Interviewer: The target is an IPT/TIG domain of mouse Plexin-A4: PRITEIIPVTGPREGGTKVTIRGENLGLEFRDIASHVKVAGVECSPLVDGYIPAEQIVCEMGEAKPSQHAGFVEICVAVCRPEFMARSSQLYYFM

The starting binder is an antibody Fv, with heavy (HC) and light (LC) chains each numbered sequentially: VH: EVQLLESGGGLVQPGGSLRLSCAASGFTLEDYMLAWVRQAPGKGLEWVSLLLGDGDEIYYADSVKGRFTISRDNSKNTLFLQMNRLRVEDTAVYFCVRMSVDNGIFSYLWGRGTLVTVSS VL: DIQMTQSPSTLSASVGDRVTMTCRASQTVQDLLAWYQQKPGKAPKLLIYQASKLQSGIPSRFSGSGSGTEFTLTISSLQPDDVATYYCQQFNQRWTFGLGTKVEIK

Here is the predicted structure of the unmutated complex.
């Protein structure tokens, strides 16, 4: 799997921002990606109605701790092993 | 007064080690994004290492990965850069940088820098 | 990593001139671009963040524009205090800087 773009790249620490993750080989069905989507170390809950097989994940940001400031998006496709994981090149910043 | 003060630079032979310190005053380092940025003499700026979270969000430039370690001691309010297996190309002024985003406004605080010279 | 290309490398102008320099990214950085001023022996000073937003305390003669891959820093009326090297930096991905534009007075 590969992440090519995340939108937006900022959001409030309280959560609720819907983050779109675009890429390649992002699973064949929603359950392939539903167990592990993290943005800057924070859970981002995948939304089934935003999922496009192989191409797109939309998730809703959870709440960040005061000590969490920024980081990459990380996803697992089916299992969380290195060959089935993707990490964004873009950073996401908490505000 | 809010400031960052780097120390620990000096002359070292290739293969040697140095530890840089960055003491913060007027604010708590743990509350901010932190970085080391270097500038070789007469050259541009290069990010060396980023500390973006609780210690799990630590990143290094490829040129220093495996040789340099960023860390923060909260009891001393001090950021460190442990530099091992130094090379001539690591010669630079090293800056400590604090970054934050608050209400959509980015702010940066730079230290004065500390010079590291790696030569035979 | 994203390559940041600044031009020109050196720029010579007279006091009062309008000065423009550019920064080009090898791929989109959206608006996550900062401009810094650096004088010899000093730390860089943030001028512009998010491509066009003026940092507090920076004179209004500095302005930034652009998005995506092409960005411009403008000094509307060059002053002697503006002699410095100017760097762009993207923070959309791992942070990278341009090589700088050195501004001199004729």
């Amino acid at each position: 799997p590969r992440i090519t773009e995340i939108i937006p790249v900022t959001g409030p620490r309280e959560g609720g921002t819907k983050v779109t993750i675009r890429g390649e080989n992002l699973g064949l069905e929603f359950r392939d990606i539903a167990s592990h989507v993290k943005v800057a170390g924070v859970e981002c809950s995948p939304l089934v109605d935003g999922y496009i097989p192989a191409e797109q994940i939309v998730c809703e940001m959870g709440e960040a701790k005061p000590s969490q400031h920024a980081g990459f998006v990380e996803i697992c496709v089916a299992v969380c092993r290195p060959e089935f994981m993707a990490r964004s090149s873009q950073l996401y910043y908490f505000m | 007064e809010v400031q960052l003060l780097e120390s620990g630079g000096g002359l070292v032979q290739p293969g040697g080690s140095l530890r840089l310190s960055c003491a913060a005053s007027g604010f708590t380092l743990e509350d901010y994004m932190l970085a080391w940025v270097r500038q070789a003499p007469g050259k541009g700026l290069e990010w060396v290492s980023l500390l973006l979270g609780d210690g799990d969000e630590i990143y290094y430039a490829d040129s220093v990965k495996g040789r340099f370690t960023i860390s923060r001691d909260n009891s001393k309010n001090t950021l460190f850069l442990q530099m091992n297996r130094l090379r001539v190309e690591d010669t630079a002024v090293y800056f400590c940088v604090r970054m934050s985003v608050d209400n959509g406004i980015f702010s940066y605080l730079w230290g004065r820098g500390t010079l590291v010279t790696v030569s035979s | 990593d994203i390559q940041m290309t600044q031009s020109p490398s050196t720029l010579s102008a007279s006091v009062g001139d309008r000065v423009t320099m550019t920064c080009r990214a090898s791929q989109t950085v959206q608006d996550l671009l900062a401009w810094y001023q650096q004088k010899p022996g000093k730390a860089p000073k943030l001028l512009i963040y998010q491509a066009s937003k003026l940092q507090s305390g920076i004179p209004s003669r500095f302005s930034g524009s652009g998005s995506g891959t092409e960005f411009t820093l403008t000094i509307s009326s060059l002053q002697p205090d503006d002699v410095a090297t100017y760097y762009c930096q993207q923070f959309n991905q791992r942070w990278t800087f341009g090589l700088g534009t050195k501004v001199e007075i004729k």

Where do they meet?

Designer: Mostly on target loops. The HC binds around target S67, H69, A70 and F72 and reaches R87 and M95, while the LC covers target V9 and the stretch from S89 to Y93. All structures and binding effects here are model predictions, so experiments might show something different.

Interviewer: What does the first trial, HC E57Q + LC F91M, do?

Designer: It is predicted to be helpful, and this design becomes the template, the best so far and the base for further mutations. In CDR-H2, glutamate only grazes the target, whereas glutamine packs against target A40, G71 and F72 and hydrogen-bonds to the F72 backbone. A neutral amide may be easier to bury there than a charge. LC M91 keeps the phenylalanine's packing and backbone hydrogen bond with target Y93. Either mutation could contribute.

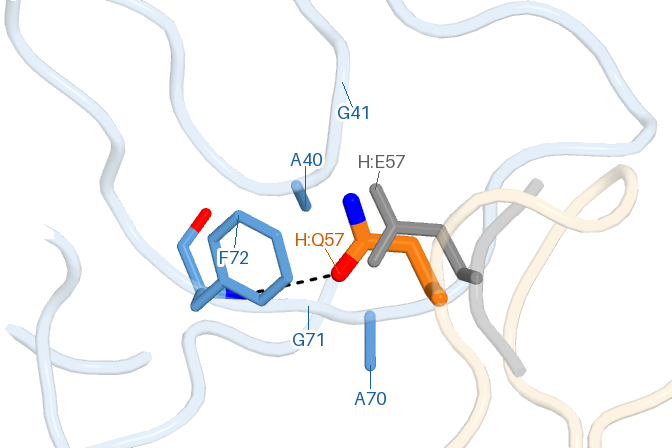
HC E57Q beside target A40, G71 and F72, with the old side chain gray, the new one orange and target residues blue. Only one of the repeated predictions is pictured each time, with dashes for its possible hydrogen bonds; a bond that most other predictions lack is treated as absent in the text.

Interviewer: What about HC D54Y, in the same loop?

Designer: It is predicted to be harmless, with no real gain, so the template stays. Aspartate's hydrogen bond to target S67 gives way to tyrosine packing against target K65 and Q68, perhaps an even trade.

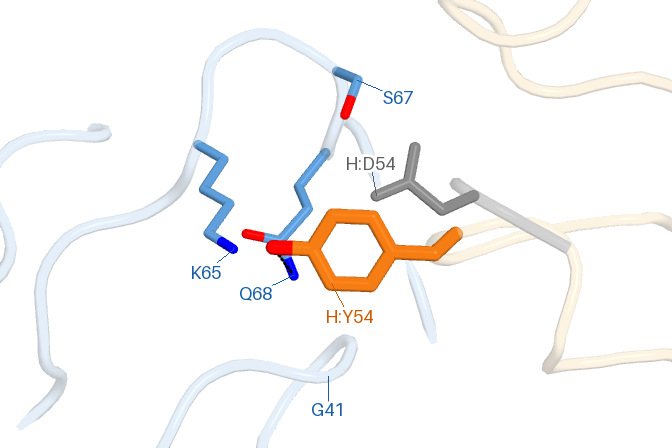
HC D54Y near target K65, S67 and Q68.

Interviewer: And HC E30L + G53E?

Designer: The predicted effect is negative. In CDR-H1, leucine loses the backbone hydrogen bond to target H69 and only brushes S67. Glutamate at HC 53 finds no firm partner, and neighboring HC L52 loses its backbone bonds to target H69 and A70. Replacing a flexible glycine may disturb that loop, though neither mutation is tested alone.

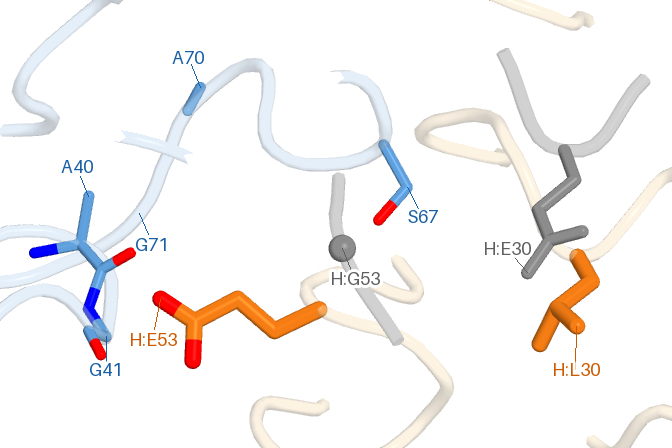
HC E30L + G53E near target A40, G41, S67 and A70.

Interviewer: How does LC N92R, in CDR-L3, fare?

Designer: The predicted effect is neutral, and the template is unchanged. Arginine packs against target Q90 where asparagine makes a hydrogen bond, and the backbone pairing with target L91 survives. Elsewhere, LC Q93 gains a hydrogen bond to target S89 while LC L32 leaves target V9, so the changes may cancel.

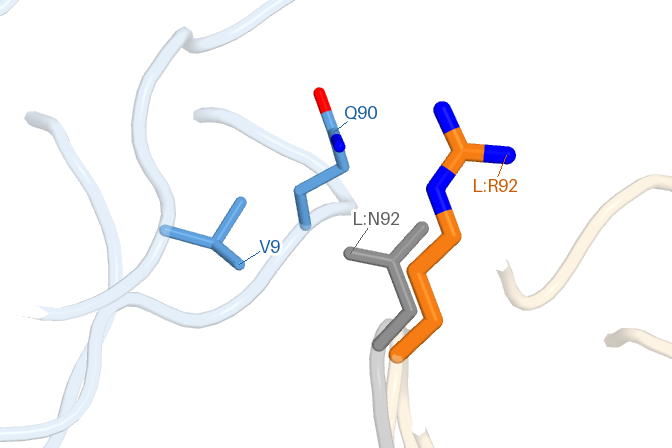
LC N92R with target V9 and Q90.

Interviewer: What comes of HC L52K + LC R94N?

Designer: A predicted loss. HC L52 packs against target A70 and L91 and pairs with the backbone of H69 and A70. Lysine stays against A70 and bonds to the target A40 backbone, but gives up that pairing and the L91 contact. A charge may suit this partly nonpolar spot poorly. LC N94 adds a backbone bond to target S89, but its own effect is unknown.

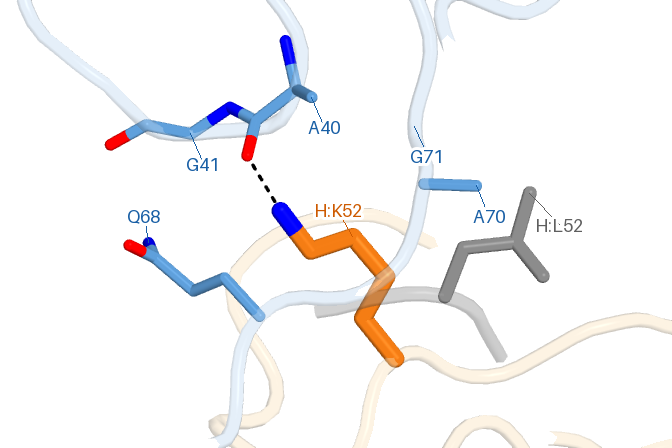
HC L52K near target A40, A70 and G71, with the old binder laid onto the new pose.

Interviewer: Suppose two LC side chains shrink, with L32V + N92S?

Designer: That is predicted to be harmful. In CDR-L1, leucine rests on target V9 and Y93, while valine keeps no steady contact. Serine retains the backbone pairing with target L91 but drops the hydrogen bond to Q90. Both may be too short.

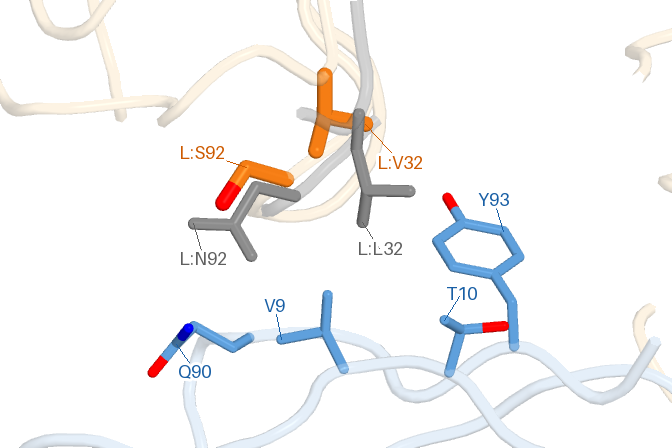
LC L32V + N92S with target V9, Q90 and Y93.

Interviewer: What happens with HC D31P + F106M?

Designer: The pair brings a predicted loss. Proline packs against target S67, and methionine in CDR-H3 touches target Y93 as well as M95. However, HC E30 loses its backbone bond to target H69, and HC M33 comes away from H69 and Y93. Proline's rigid backbone could be reshaping CDR-H1.

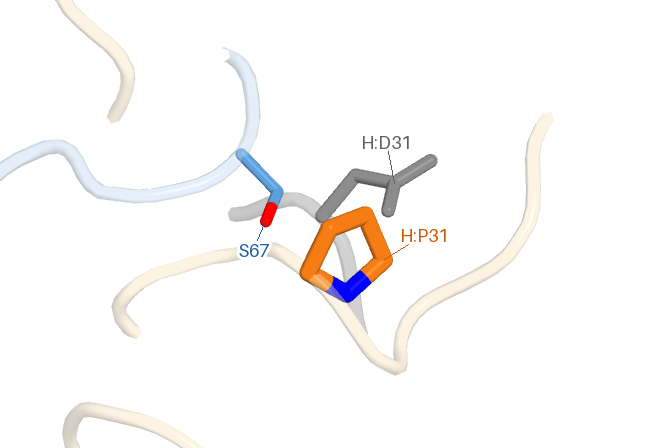
HC D31P near target S67, with the old binder laid onto the new pose.

Interviewer: And HC D31Y + M33Y?

Designer: The predicted effect is strongly negative. In the template, HC D31 skims target H69, and HC M33 packs against H69 and Y93. The mutant cannot be placed reliably on the target, so crowding by the bulky rings is only a guess.

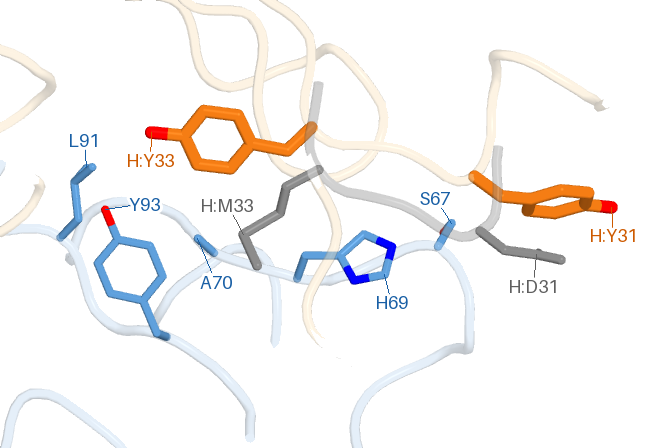
HC D31Y + M33Y in an uncertain pose near target H69, A70 and Y93.

Interviewer: Back in CDR-H2, what does HC G53D + Y59R do?

Designer: It is predicted to be harmful. Tyrosine packs against target F72 and L91 and bonds to the F72 backbone. Arginine still touches F72, but leaves L91 and bonds to the target S88 backbone instead. Aspartate barely reaches target Q68. Losing either the ring or the glycine could be responsible.

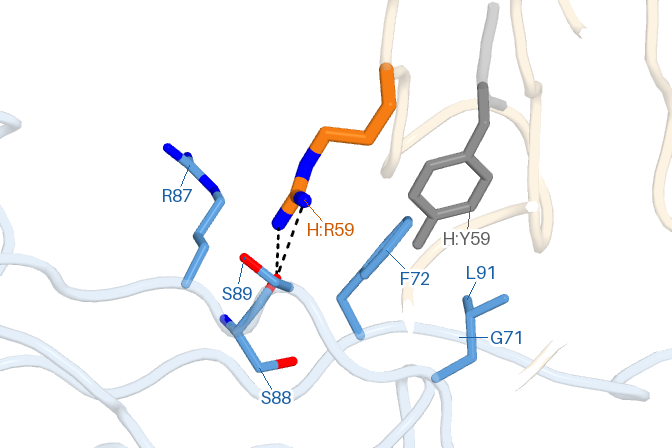
HC Y59R near target F72, S88 and L91.

Interviewer: How about HC D54W?

Designer: Here the predicted effect is negative. Tryptophan gives up the hydrogen bond to target S67 and hardly meets K65 or S67. Tyrosine loses that bond too without a penalty, so the difference may be that tryptophan supplies no packing in return.

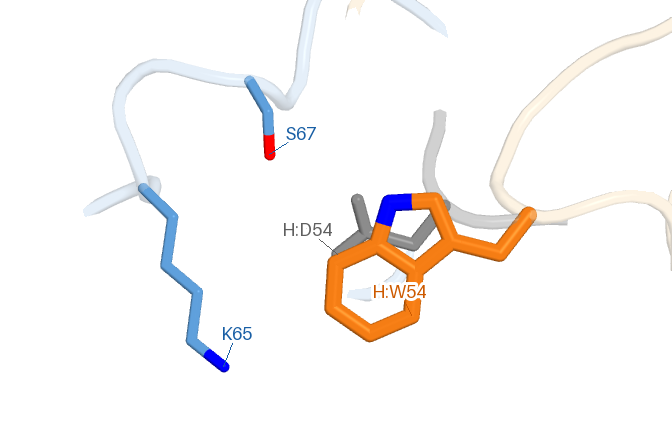
HC D54W near target K65 and S67.

Interviewer: What is the outcome for HC D31N + Q57R?

Designer: A large predicted loss. Arginine forms a salt bridge with target E74, but sits close to the positive R87 and abandons glutamine's contacts with A40, G71 and F72. HC L52 also loses its backbone pairing. Repulsion and lost fit plausibly outweigh the salt bridge, although HC N31, whose backbone bonds to target H69, may play a part.

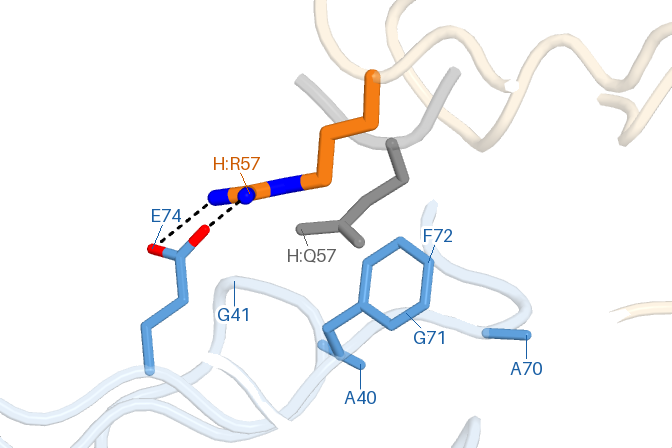
HC Q57R near target A40, G71, F72 and E74.

Interviewer: And HC Q57V + F106A?

Designer: Those mutations are predicted to be harmful together. Neither smaller side chain holds a steady contact. Valine lacks glutamine's reach and its hydrogen bond to the target F72 backbone, while alanine gives up phenylalanine's packing on target M95. Their shares of the loss are unclear.

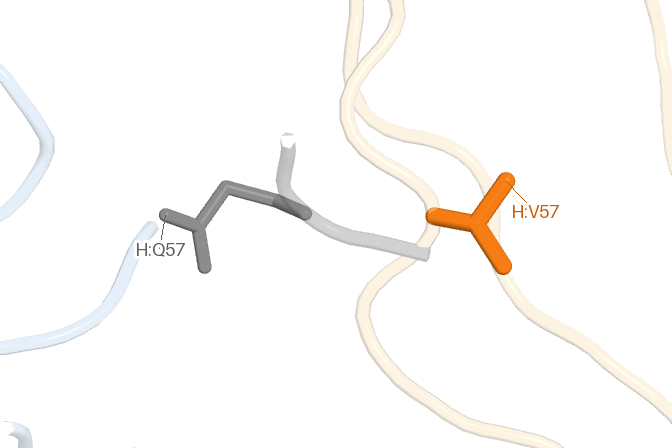
HC Q57V, with the old binder laid onto the new pose and no target residue close enough to draw.

Interviewer: What does HC D56S + LC Q93T bring?

Designer: A large predicted gain, making this the new template. The mutated residues' contacts explain little: aspartate only skims target G41 and F72, serine has no steady contact, and threonine packs against target S89 and Q90 as glutamine does. Nearby, HC M33 gains target A70, HC L52 gains target F72, and the backbone bond to target H69 passes from HC E30 to D31. Removing a charge or stiffening CDR-L3 might help, but neither mutation can be credited alone.

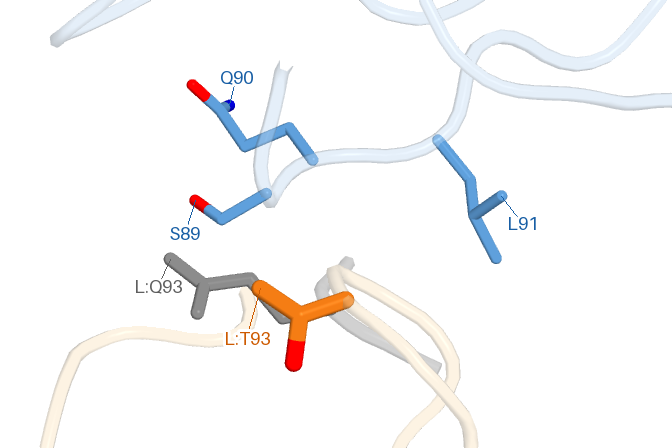
LC Q93T with target S89, Q90 and L91.

Interviewer: On that template, what about LC N92Y?

Designer: The predicted effect is positive, and the template now carries this mutation too. Asparagine here offers only backbone pairing with target L91. Tyrosine keeps that, packs against target V9 and Q90, and hydrogen-bonds to Q90. Its long ring and polar tip seem to suit a nonpolar residue beside a polar one.

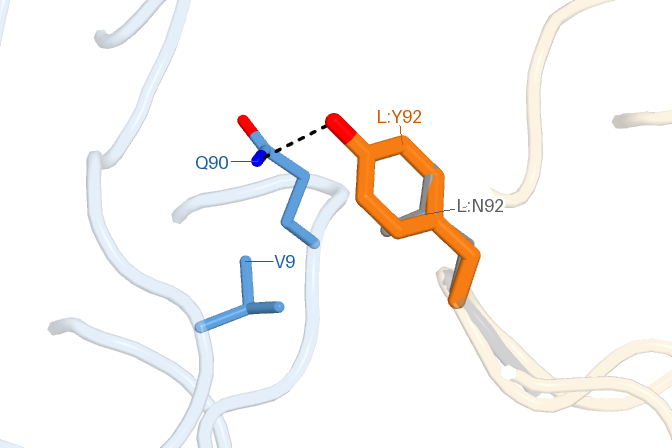
LC N92Y with target V9 and Q90.

Interviewer: How does HC G104R + LC L32I turn out?

Designer: It is predicted to be very harmful. Arginine packs against target M95, which glycine scarcely reaches, and isoleucine meets target Y93 as leucine does. Yet LC M91 and W95 lose their packing on target Y93 and L91, respectively, and HC D54 loses a hydrogen bond to target Q68. The damage may be indirect, through altered loop shapes.

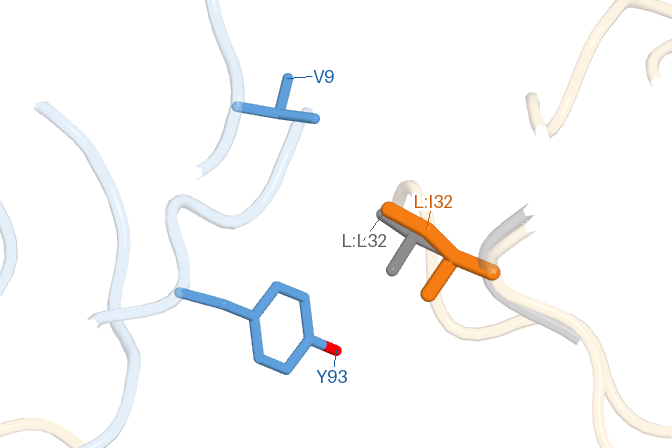
LC L32I with target V9 and Y93.

Interviewer: And LC L32S + Y92G?

Designer: The predicted loss is large. Serine no longer packs against target Y93, and glycine keeps only the backbone pairing with target L91, leaving V9 and Q90. Backbone bonding apparently cannot make up for the missing side chains.

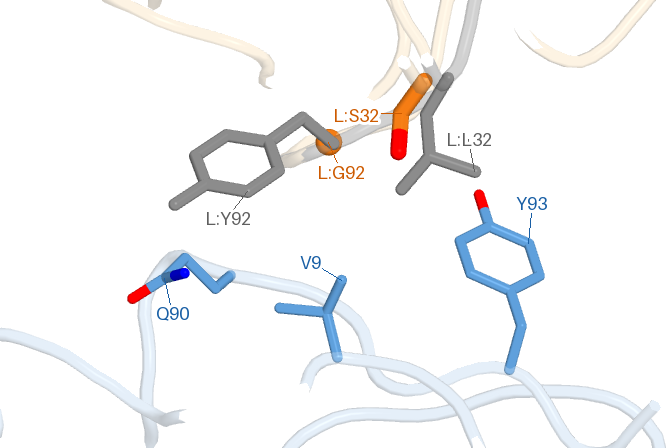
LC L32S + Y92G with target V9, Q90 and Y93.

Interviewer: What about a different ring, LC Y92H?

Designer: That is predicted to be harmful. Histidine preserves the packing and hydrogen bond with target Q90 and the pairing with L91, but misses V9. As a single mutation, it suggests that tyrosine's reach to target V9 matters.

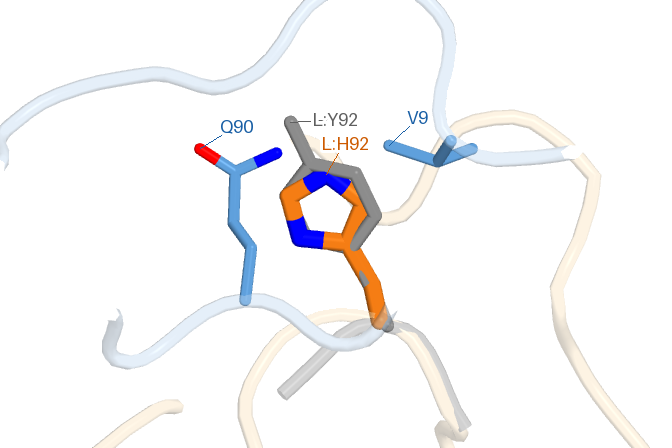
LC Y92H with target V9 and Q90.

Interviewer: And HC E30M + LC Y92R?

Designer: The predicted effect is negative. Methionine, like glutamate in this template, only grazes target S67. Arginine packs against target Q90 but loses the hydrogen bond to it and the V9 contact. That is the likelier cause, and it fits arginine earlier doing no better than asparagine.

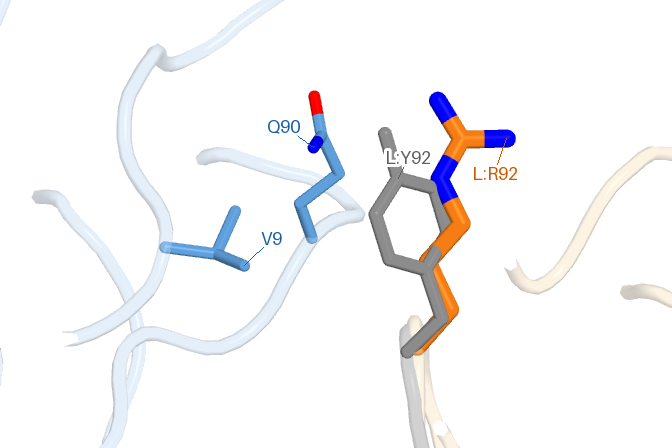
LC Y92R with target V9 and Q90.

Interviewer: Which design is best overall?

Designer: The template with HC D56S + E57Q and LC F91M + N92Y + Q93T. It shows a large predicted gain over the start and a confidently modelled interface. Its sequence is: VH: EVQLLESGGGLVQPGGSLRLSCAASGFTLEDYMLAWVRQAPGKGLEWVSLLLGDGSQIYYADSVKGRFTISRDNSKNTLFLQMNRLRVEDTAVYFCVRMSVDNGIFSYLWGRGTLVTVSS VL: DIQMTQSPSTLSASVGDRVTMTCRASQTVQDLLAWYQQKPGKAPKLLIYQASKLQSGIPSRFSGSGSGTEFTLTISSLQPDDVATYYCQQMYTRWTFGLGTKVEIK

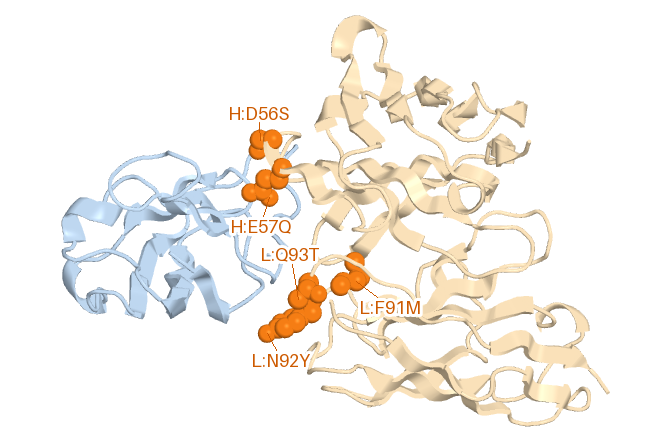
The final complex, with the target pale blue, the binder pale orange and side chains that differ from the start as orange spheres.

Interviewer: So what does this target want from a binder?

Designer: The predictions favor a large aromatic with a polar tip at LC 92, spanning target V9 and Q90 while its backbone pairs with L91. At HC 57 they favor a neutral amide that lies against target A40, G71 and F72 and hydrogen-bonds to E74 and the F72 backbone. Serine at HC 56 and threonine at LC 93 are favored as a pair.

Nonpolar and aromatic side chains support the rest: LC L32, M91 and W95 around target Y93, HC F106 on Y93 and M95, HC M33 on H69 and A70, HC L52 on G71 and HC Y59 on F72. HC 54 accepts aspartate or tyrosine, but tryptophan is disfavored.

The predictions also argue against shrinking LC 32 or 92, replacing the glycines at HC 53 and 104, putting proline or bulky rings into CDR-H1, and placing a positive charge near target R87, though most of those warnings rest on paired mutations.